The target is a type II toxin-antitoxin system MqsR family toxin from Clostridiaceae.

Target sequence: MITGSWIEDPESVEAFLVEMKNRIQDSYENVKIIKRMRSEDKTFNFQVQYGLTHEIICKELLKLDISNYCYTDNDYDSKRGGVVWIFGQTLIYPGIYSYPEVYIKLKLNSKVICLSFHEKEYPLEYPYN

Starting minibinder sequence: YVDLSELSPEEQEEYRQYFRQYLKNNYGRATDEQVELFMQFYQEHGEEDQRELRERGLDDEDVLLYQILEDIDAQ

Computed backbone of the complex, before any changes:
């Protein structure tokens, strides 16, 4: 079977962003940041490195727009299927002056599932920027 | 997957603290109720989920825990 990431049309990306932001605006508790217990947790390490609380991550997700969109992929780890949405964002926050470019991987169900929020490890491409 | 019902009480408590830490990392807090619910879903679904993951070549506990969280979120 052919697998790989793809680019969704702008209307689909905007629809995802609206639904994501609605959930976050209802409550920051609707954001779940997936953690790893056995392998390296890049998101946790990134949070420790920059002092990123759950609240700060929620606020950063609320800043995303279509210009931050990178690509969509299948959620290969899920038993329920679905897709993941990859965004990139330069972290601009008081007290942080390195301006890291953050790799953000998101999934939407009843909650906002943040599968990754850490510094990019490879160049990101922005089809709508 | 480990069948928690076959473990000593001390071993069960070690897994409870392991799952509590996992949930705390995901939610910022982990109430006793959340930990018990996670353990319940782990017991109910964990063996089958691990079996299916192994059939796909994905023998990774982090993926198993993610699938348990998906089951809870689907309620």

All structures and binding outcomes here are computed, and none has been tested by experiment.

## Variant 1: Asp62Glu

Asp62, in the binder's third helix, hydrogen-bonds to the backbone of target Met37, Arg38 and Ser39, and to the Ser39 side chain. Following Asp62Glu, predicted affinity falls sharply relative to the starting design, which remains the parent sequence. No reliable bound pose emerges. Since the charge is unchanged, the extra methylene probably pushes the carboxylate out of register with this target loop.

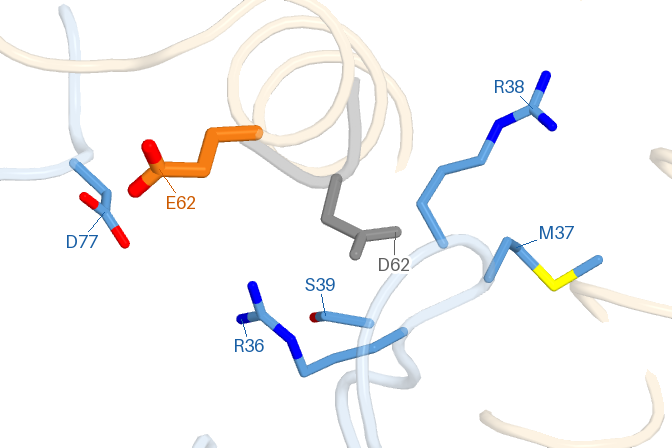
Asp62Glu overlaid on the parent pose near target Arg36 to Ser39, with the old side chain gray, the new one orange and target residues blue. Here and below, any dashes link polar atoms that lie close in one sampled model; the text goes by what most predictions agree on, which may be fewer bonds.

## Variant 2: Tyr27Leu, Leu65Arg

Binder Tyr27, in the loop after the first helix, rests against target Lys32, while Leu65 in the third helix grazes target Met37. Engineered into the parent sequence, Tyr27Leu and Leu65Arg greatly loosen predicted binding. The binder's placement becomes uncertain. A new positive charge near target Arg36 and Arg38 may be unfavorable, but either edit could be responsible.

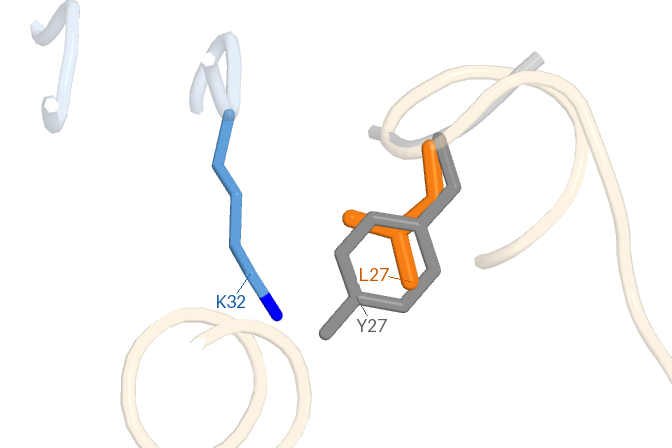
Tyr27Leu overlaid on the parent pose beside target Lys32.

## Variant 3: Tyr22Arg, Tyr27Val, Asp73Glu

Binder Tyr22, in the first helix, contacts target Met37, and binder Tyr27 meets target Lys32. Asp73, near the binder's end, skims target Lys32, Ser110 and Ile113. This variant is expected to bind much worse. No dependable complex is modeled, though arginine plausibly covers the hydrophobic methionine less well than an aromatic ring does.

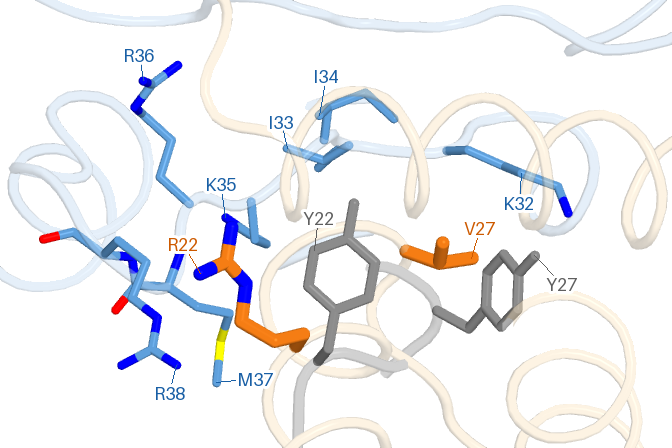
Tyr22Arg and Tyr27Val overlaid on the parent pose along target Lys32 to Arg38.

## Variant 4: Arg56Lys, Glu61Leu, Asp62Ser

Arg56, in the binder's second helix, hydrogen-bonds to the backbone of target Tyr76. Binder loop residue Glu61 forms a salt bridge with target Arg38, beside the hydrogen bonds of binder Asp62. The computed change in binding for these edits is a decrease. The pose is unresolved, but removing two carboxylates from an arginine-rich patch is a likely cost.

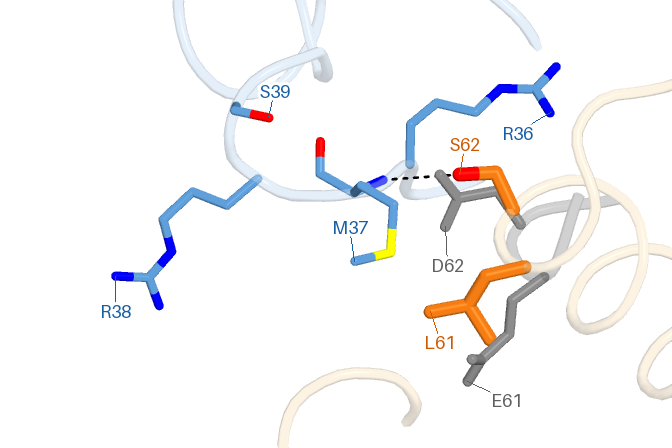
Asp62Ser and Glu61Leu beside target Arg36 to Ser39.

## Variant 5: Glu70Lys

Glu70, in the binder's third helix, pairs with target Lys107 and hydrogen-bonds to target Ser78 and the Lys79 backbone. It also lies near a like charge, target Asp75. With Glu70Lys, predicted affinity drops far below that of the parent sequence, and no clear pose remains. Facing Lys107 with another positive charge probably costs more than any attraction to Asp75 repays.

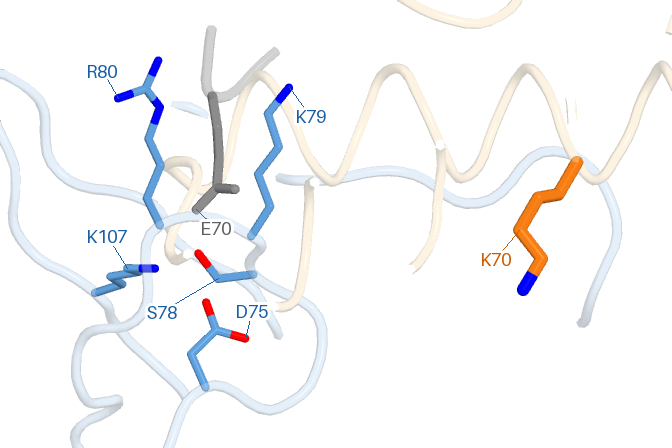
Glu70Lys overlaid on the parent pose among target Asp75, Ser78, Lys79 and Lys107.

## Variant 6: Asn25Tyr, Tyr27Asp

In the binder's loop, Asn25 lies against target Lys35 and Tyr27 against target Lys32. Together, Asn25Tyr and Tyr27Asp greatly tighten predicted binding, and this variant becomes the parent sequence.

Binder Tyr25 now contacts target Ile33, Lys35 and Phe44, and hydrogen-bonds to target Gln47 and the Phe44 backbone. Binder Asp27 forms a salt bridge with target Lys32. Broader aromatic packing and charge pairing may both help, although their shares cannot be separated.

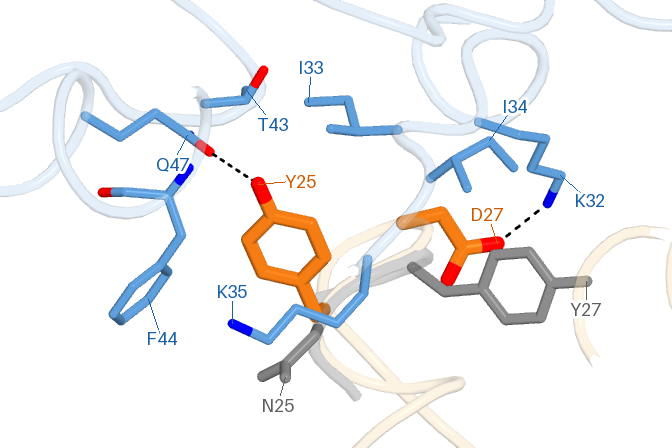
Asn25Tyr and Tyr27Asp with target Lys32, Ile33, Lys35, Phe44 and Gln47.

## Variant 7: Gln21Arg, Asp62Phe, Leu69Val

In the binder, first-helix Gln21 touches target Met37, Asp62 holds the target loop around that methionine, and third-helix Leu69 brushes target Ile34. This variant is predicted to bind far worse than the parent sequence.

Binder Arg21 finds no lasting partner, Phe62 lies against target Ile34, Arg36 and Leu115, and Val69 meets target Lys32 and Ile34. The added packing apparently cannot offset the losses, which include every hydrogen bond from Asp62 to the target.

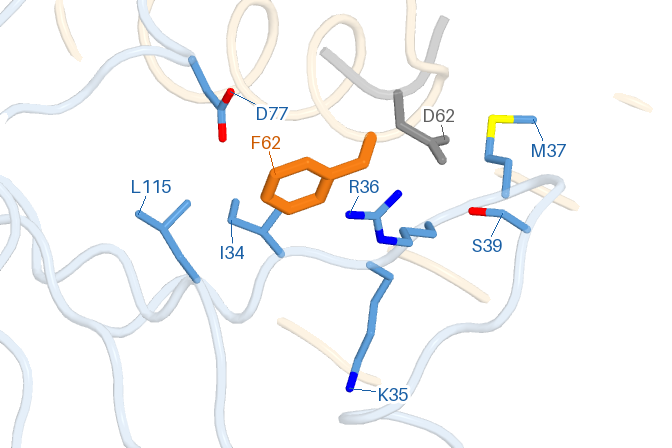
Asp62Phe among target Ile34, Arg36, Ser39 and Leu115.

## Variant 8: Glu61Ile, Tyr66Glu

Binder Glu61 pairs with target Arg38. Tyr66, in the binder's third helix, nestles among target Ile34, Asp75, Asp77 and Leu115, hydrogen-bonding to Asp75 and Lys107. For Glu61Ile with Tyr66Glu, the computed result is a large loss of binding, without a trustworthy pose. Besides removing a salt bridge, the edits trade a well-packed ring for a negative charge beside two aspartates, which probably repel it.

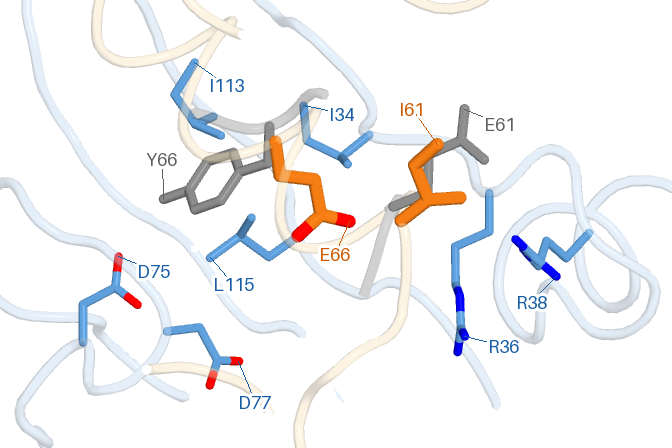
Tyr66Glu and Glu61Ile with target Ile34, Arg38, Asp75, Asp77 and Leu115.

## Variant 9: Asp49Ile

Asp49, in the binder's second helix, makes a salt bridge with target Lys79. Predicted affinity is roughly maintained following Asp49Ile, and the edit is not carried forward. Isoleucine hardly reaches the lysine. The bridge appears dispensable, perhaps because binder Asp71 can also pair with Lys79.

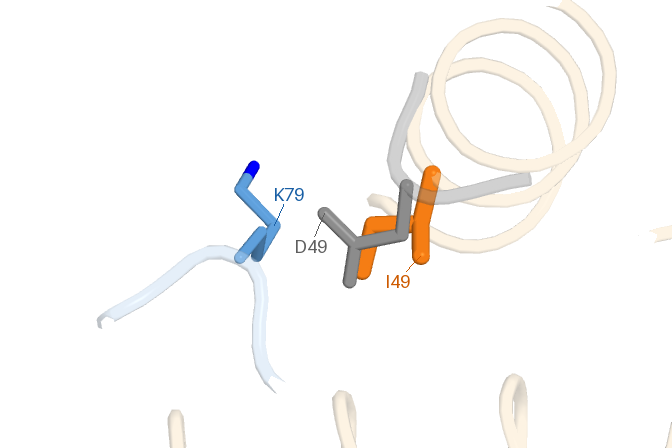
Asp49Ile beside target Lys79.

## Variant 10: Asn26Phe, Gln67Asn, Ala74Glu

Binder loop residue Asn26 touches target Lys32 and hydrogen-bonds to the Ile33 backbone. In the binder's third helix, Gln67 bonds to the backbone of target Lys79, and Ala74 just reaches target Arg80. Introduced together, the three edits tighten predicted binding and enter the parent sequence.

Binder Asn67 bonds to the backbone of both target Asp77 and Lys79, and binder Glu74 rests against the oppositely charged target Arg80. Either could contribute. Binder Phe26 only grazes target His54 in this model, and its loop neighbors lose some packing, so its part is unclear.

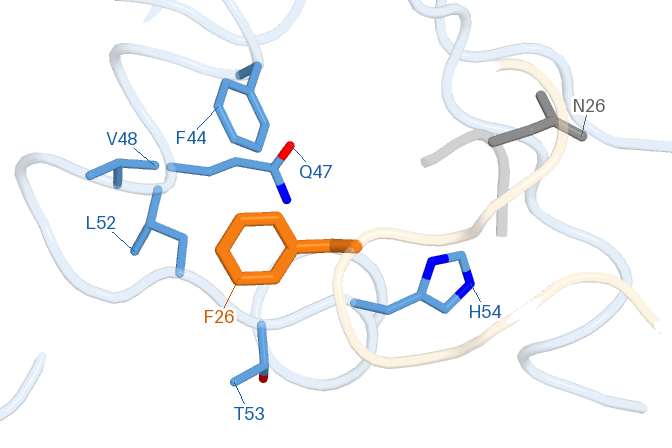
Asn26Phe, with the old binder overlaid on the new pose, near target Phe44, Gln47, Val48, Leu52 and His54.

## Variant 11: Asp27Glu, Glu52Ile, Leu53Phe

Binder Asp27 now lightly touches target Thr53 and His54. In the binder's second helix, Glu52 and Leu53 skim target Lys79, with Leu53 also near target Asp77. This variant is expected to bind much worse.

Binder Glu27 scarcely meets target Lys32, Ile52 has no stable contact, and Phe53 leans on target Lys79. The binder's loop even gains packing, so the contacts do not explain the loss.

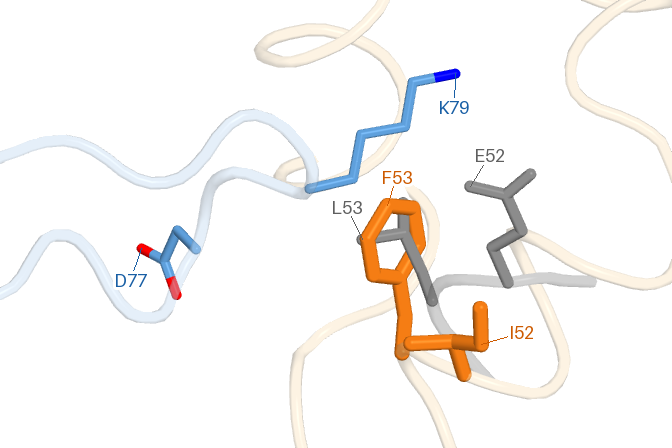
Leu53Phe and Glu52Ile near target Asp77 and Lys79.

## Variant 12: Tyr22Trp, Asp62Val

Binder Tyr22 covers target Lys35 and Met37, while binder Asp62 bonds to target Met37 through Ser39. The modeled effect of Tyr22Trp with Asp62Val is a steep decrease in binding, with no convincing pose. Valine's side chain cannot accept hydrogen bonds, which is a likely cause, though tryptophan's bulk may add to it.

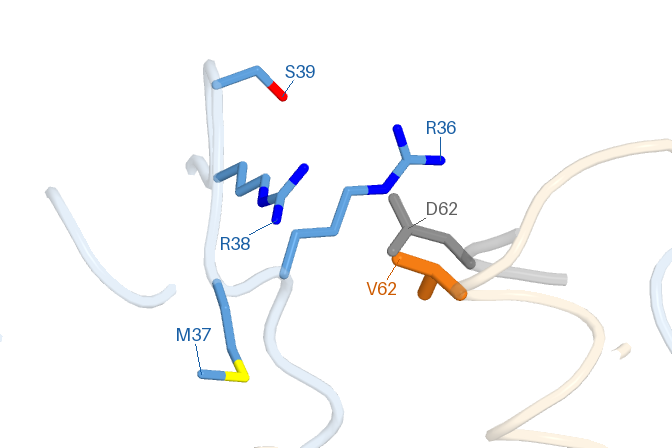
Asp62Val beside target Arg36 to Ser39.

## Variant 13: Val63Glu

Val63, in the binder's third helix, sits against target Asp77. Following Val63Glu, predicted affinity increases over the parent sequence, and the edit is kept.

Binder Glu63 still contacts Asp77 despite their like charges, so local chemistry does not explain the gain. Elsewhere, binder Tyr25 gains a hydrogen bond to the backbone of target Glu29, and binder Asp73 gains one to target Asn109. The benefit may come indirectly, from a shift in how the binder sits.

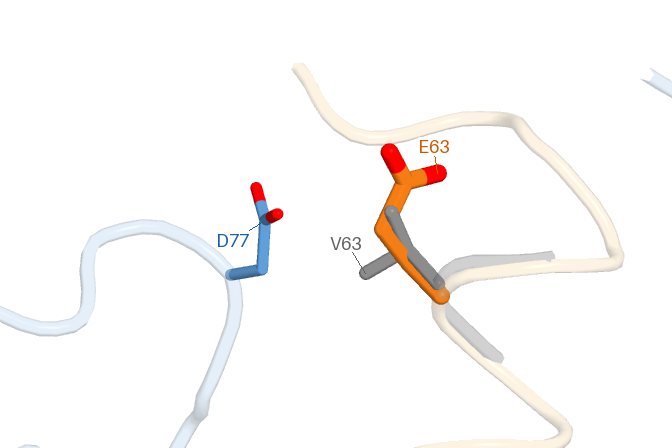
Val63Glu beside target Asp77.

## Variant 14: Asp62Glu, Asp73Asn

Binder Asp62 still holds target Met37 through Ser39, and binder Asp73 hydrogen-bonds to target Asn109 and the Ser110 backbone. Built into the parent sequence, Asp62Glu and Asp73Asn severely weaken predicted binding, leaving the pose undefined. Asp62Glu alone is very costly in variant 1, so it may suffice here, and little can be inferred about Asp73Asn.

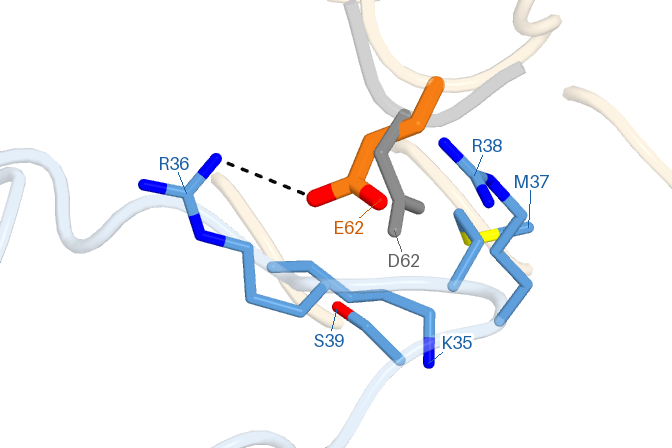
Asp62Glu with target Lys35 to Ser39.

## Variant 15: Tyr22Arg, Phe26Met, Asp60Asn

Binder Tyr22 lies on target Lys35 and Met37. In the current parent sequence, Phe26 sits against target Phe44, Gln47, Val48 and Leu52, while binder loop residue Asp60 brushes target Arg38. This variant is predicted to bind far worse and cannot be placed reliably. Losing two aromatic rings is a plausible reason. Tyr22Arg also appears in variant 3, but neither variant isolates it.

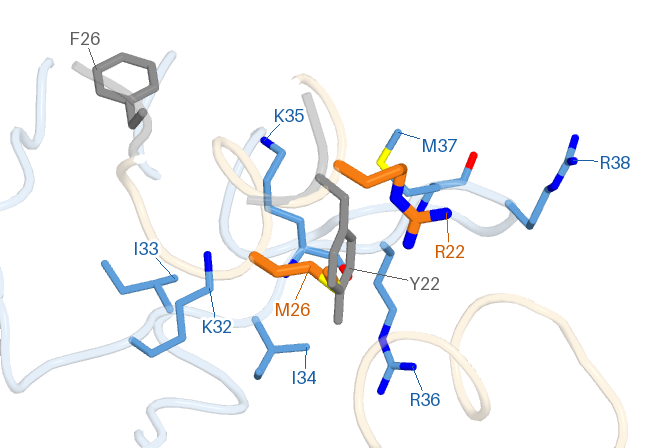
Phe26Met and Tyr22Arg overlaid on the parent pose near target Lys32 to Arg38.

## Variant 16: Tyr25Gln

Binder Tyr25 contacts target His54 and hydrogen-bonds to the backbone of target Glu29. The computed change in binding for Tyr25Gln is a large decrease.

Binder Gln25 rests on target Lys35 instead, and its neighbor Phe26 leaves target Phe44 and Gln47 for Ile33 and Ile34. The backbone of binder Leu23 also loses its hydrogen bond to target Lys32. The tyrosine therefore seems to position the surrounding loop as well as making contacts of its own.

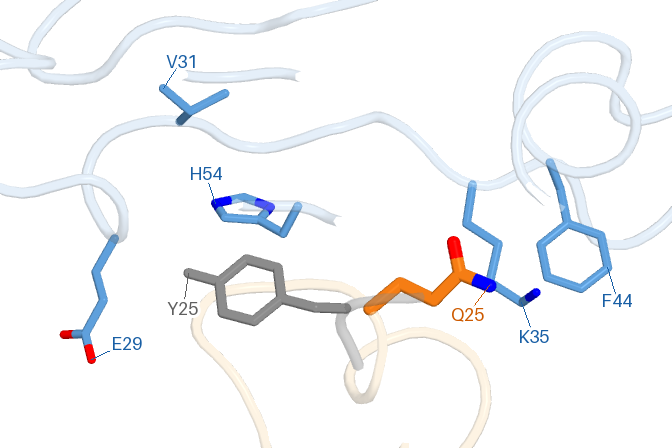
Tyr25Gln among target Glu29, Val31, Lys35, Phe44 and His54.

## Variant 17: Phe26Tyr, Asn67Val

Binder Phe26 occupies the largely hydrophobic patch around target Phe44, and binder Asn67 bonds to the backbone of target Asp77 and Lys79. Following Phe26Tyr and Asn67Val, predicted affinity falls steeply, and no credible pose is found. Valine cannot reproduce the amide's hydrogen bonds, and the added hydroxyl may suit the patch poorly. Either could account for the loss.

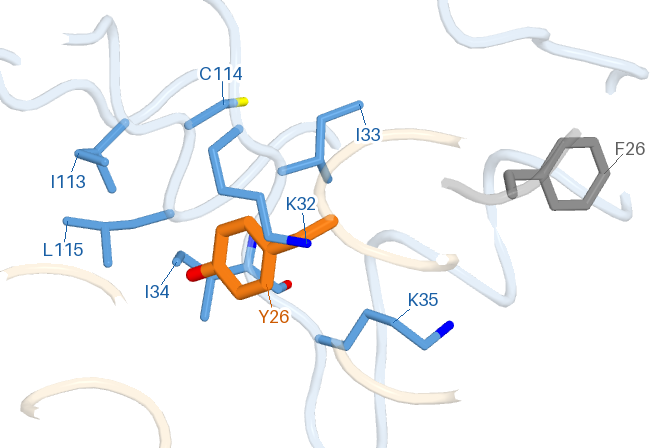
Phe26Tyr overlaid on the parent pose near target Lys32 to Lys35 and Ile113 to Leu115.

## The best design

The best design overall is variant 13, predicted to bind far better than the start. It carries Asn25Tyr, Asn26Phe, Tyr27Asp, Val63Glu, Gln67Asn and Ala74Glu.

Final sequence: YVDLSELSPEEQEEYRQYFRQYLKYFDGRATDEQVELFMQFYQEHGEEDQRELRERGLDDEDELLYNILEDIDEQ

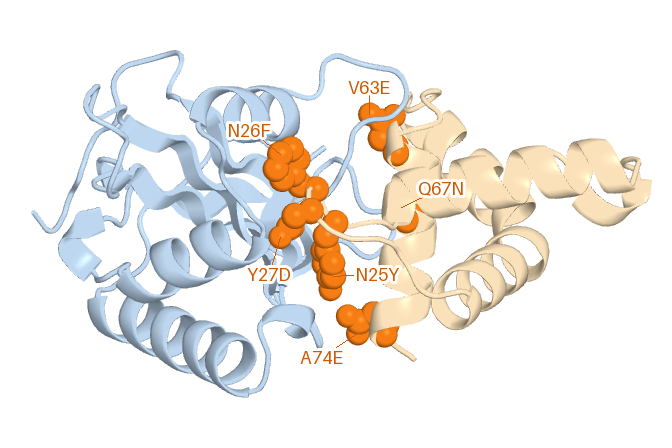
The final complex, with the target pale blue, the binder pale orange and side chains that differ from the start as orange spheres.

## What this target wants

The predictions favor an acidic third helix with precisely placed side chains. Binder position 62 calls for aspartate to hold target Met37 through Ser39, and position 70 favors glutamate facing target Lys107. Glutamate also outperforms valine at binder position 63, for unclear reasons. Combined edits give more tentative support to binder Tyr66 between target Ile34 and Asp75, binder Asn67 along the target backbone, and binder Glu61 and Glu74 beside target Arg38 and Arg80.

In the binder's first helix and the following loop, the models favor aromatic rings: Tyr22 over target Met37, Tyr25 against target His54, and Phe26 on the patch around target Phe44, accompanied by a short acidic residue at binder position 27. Only Tyr25 is supported by a single edit, and this loop's contacts vary between models.

The predictions argue against lengthening or neutralizing binder Asp62, reversing the charge of Glu70, and trading the rings at binder positions 22, 25 and 66 for flexible polar side chains. Extra hydrophobic packing appears a poor substitute for well-placed hydrogen bonds to this target's backbone.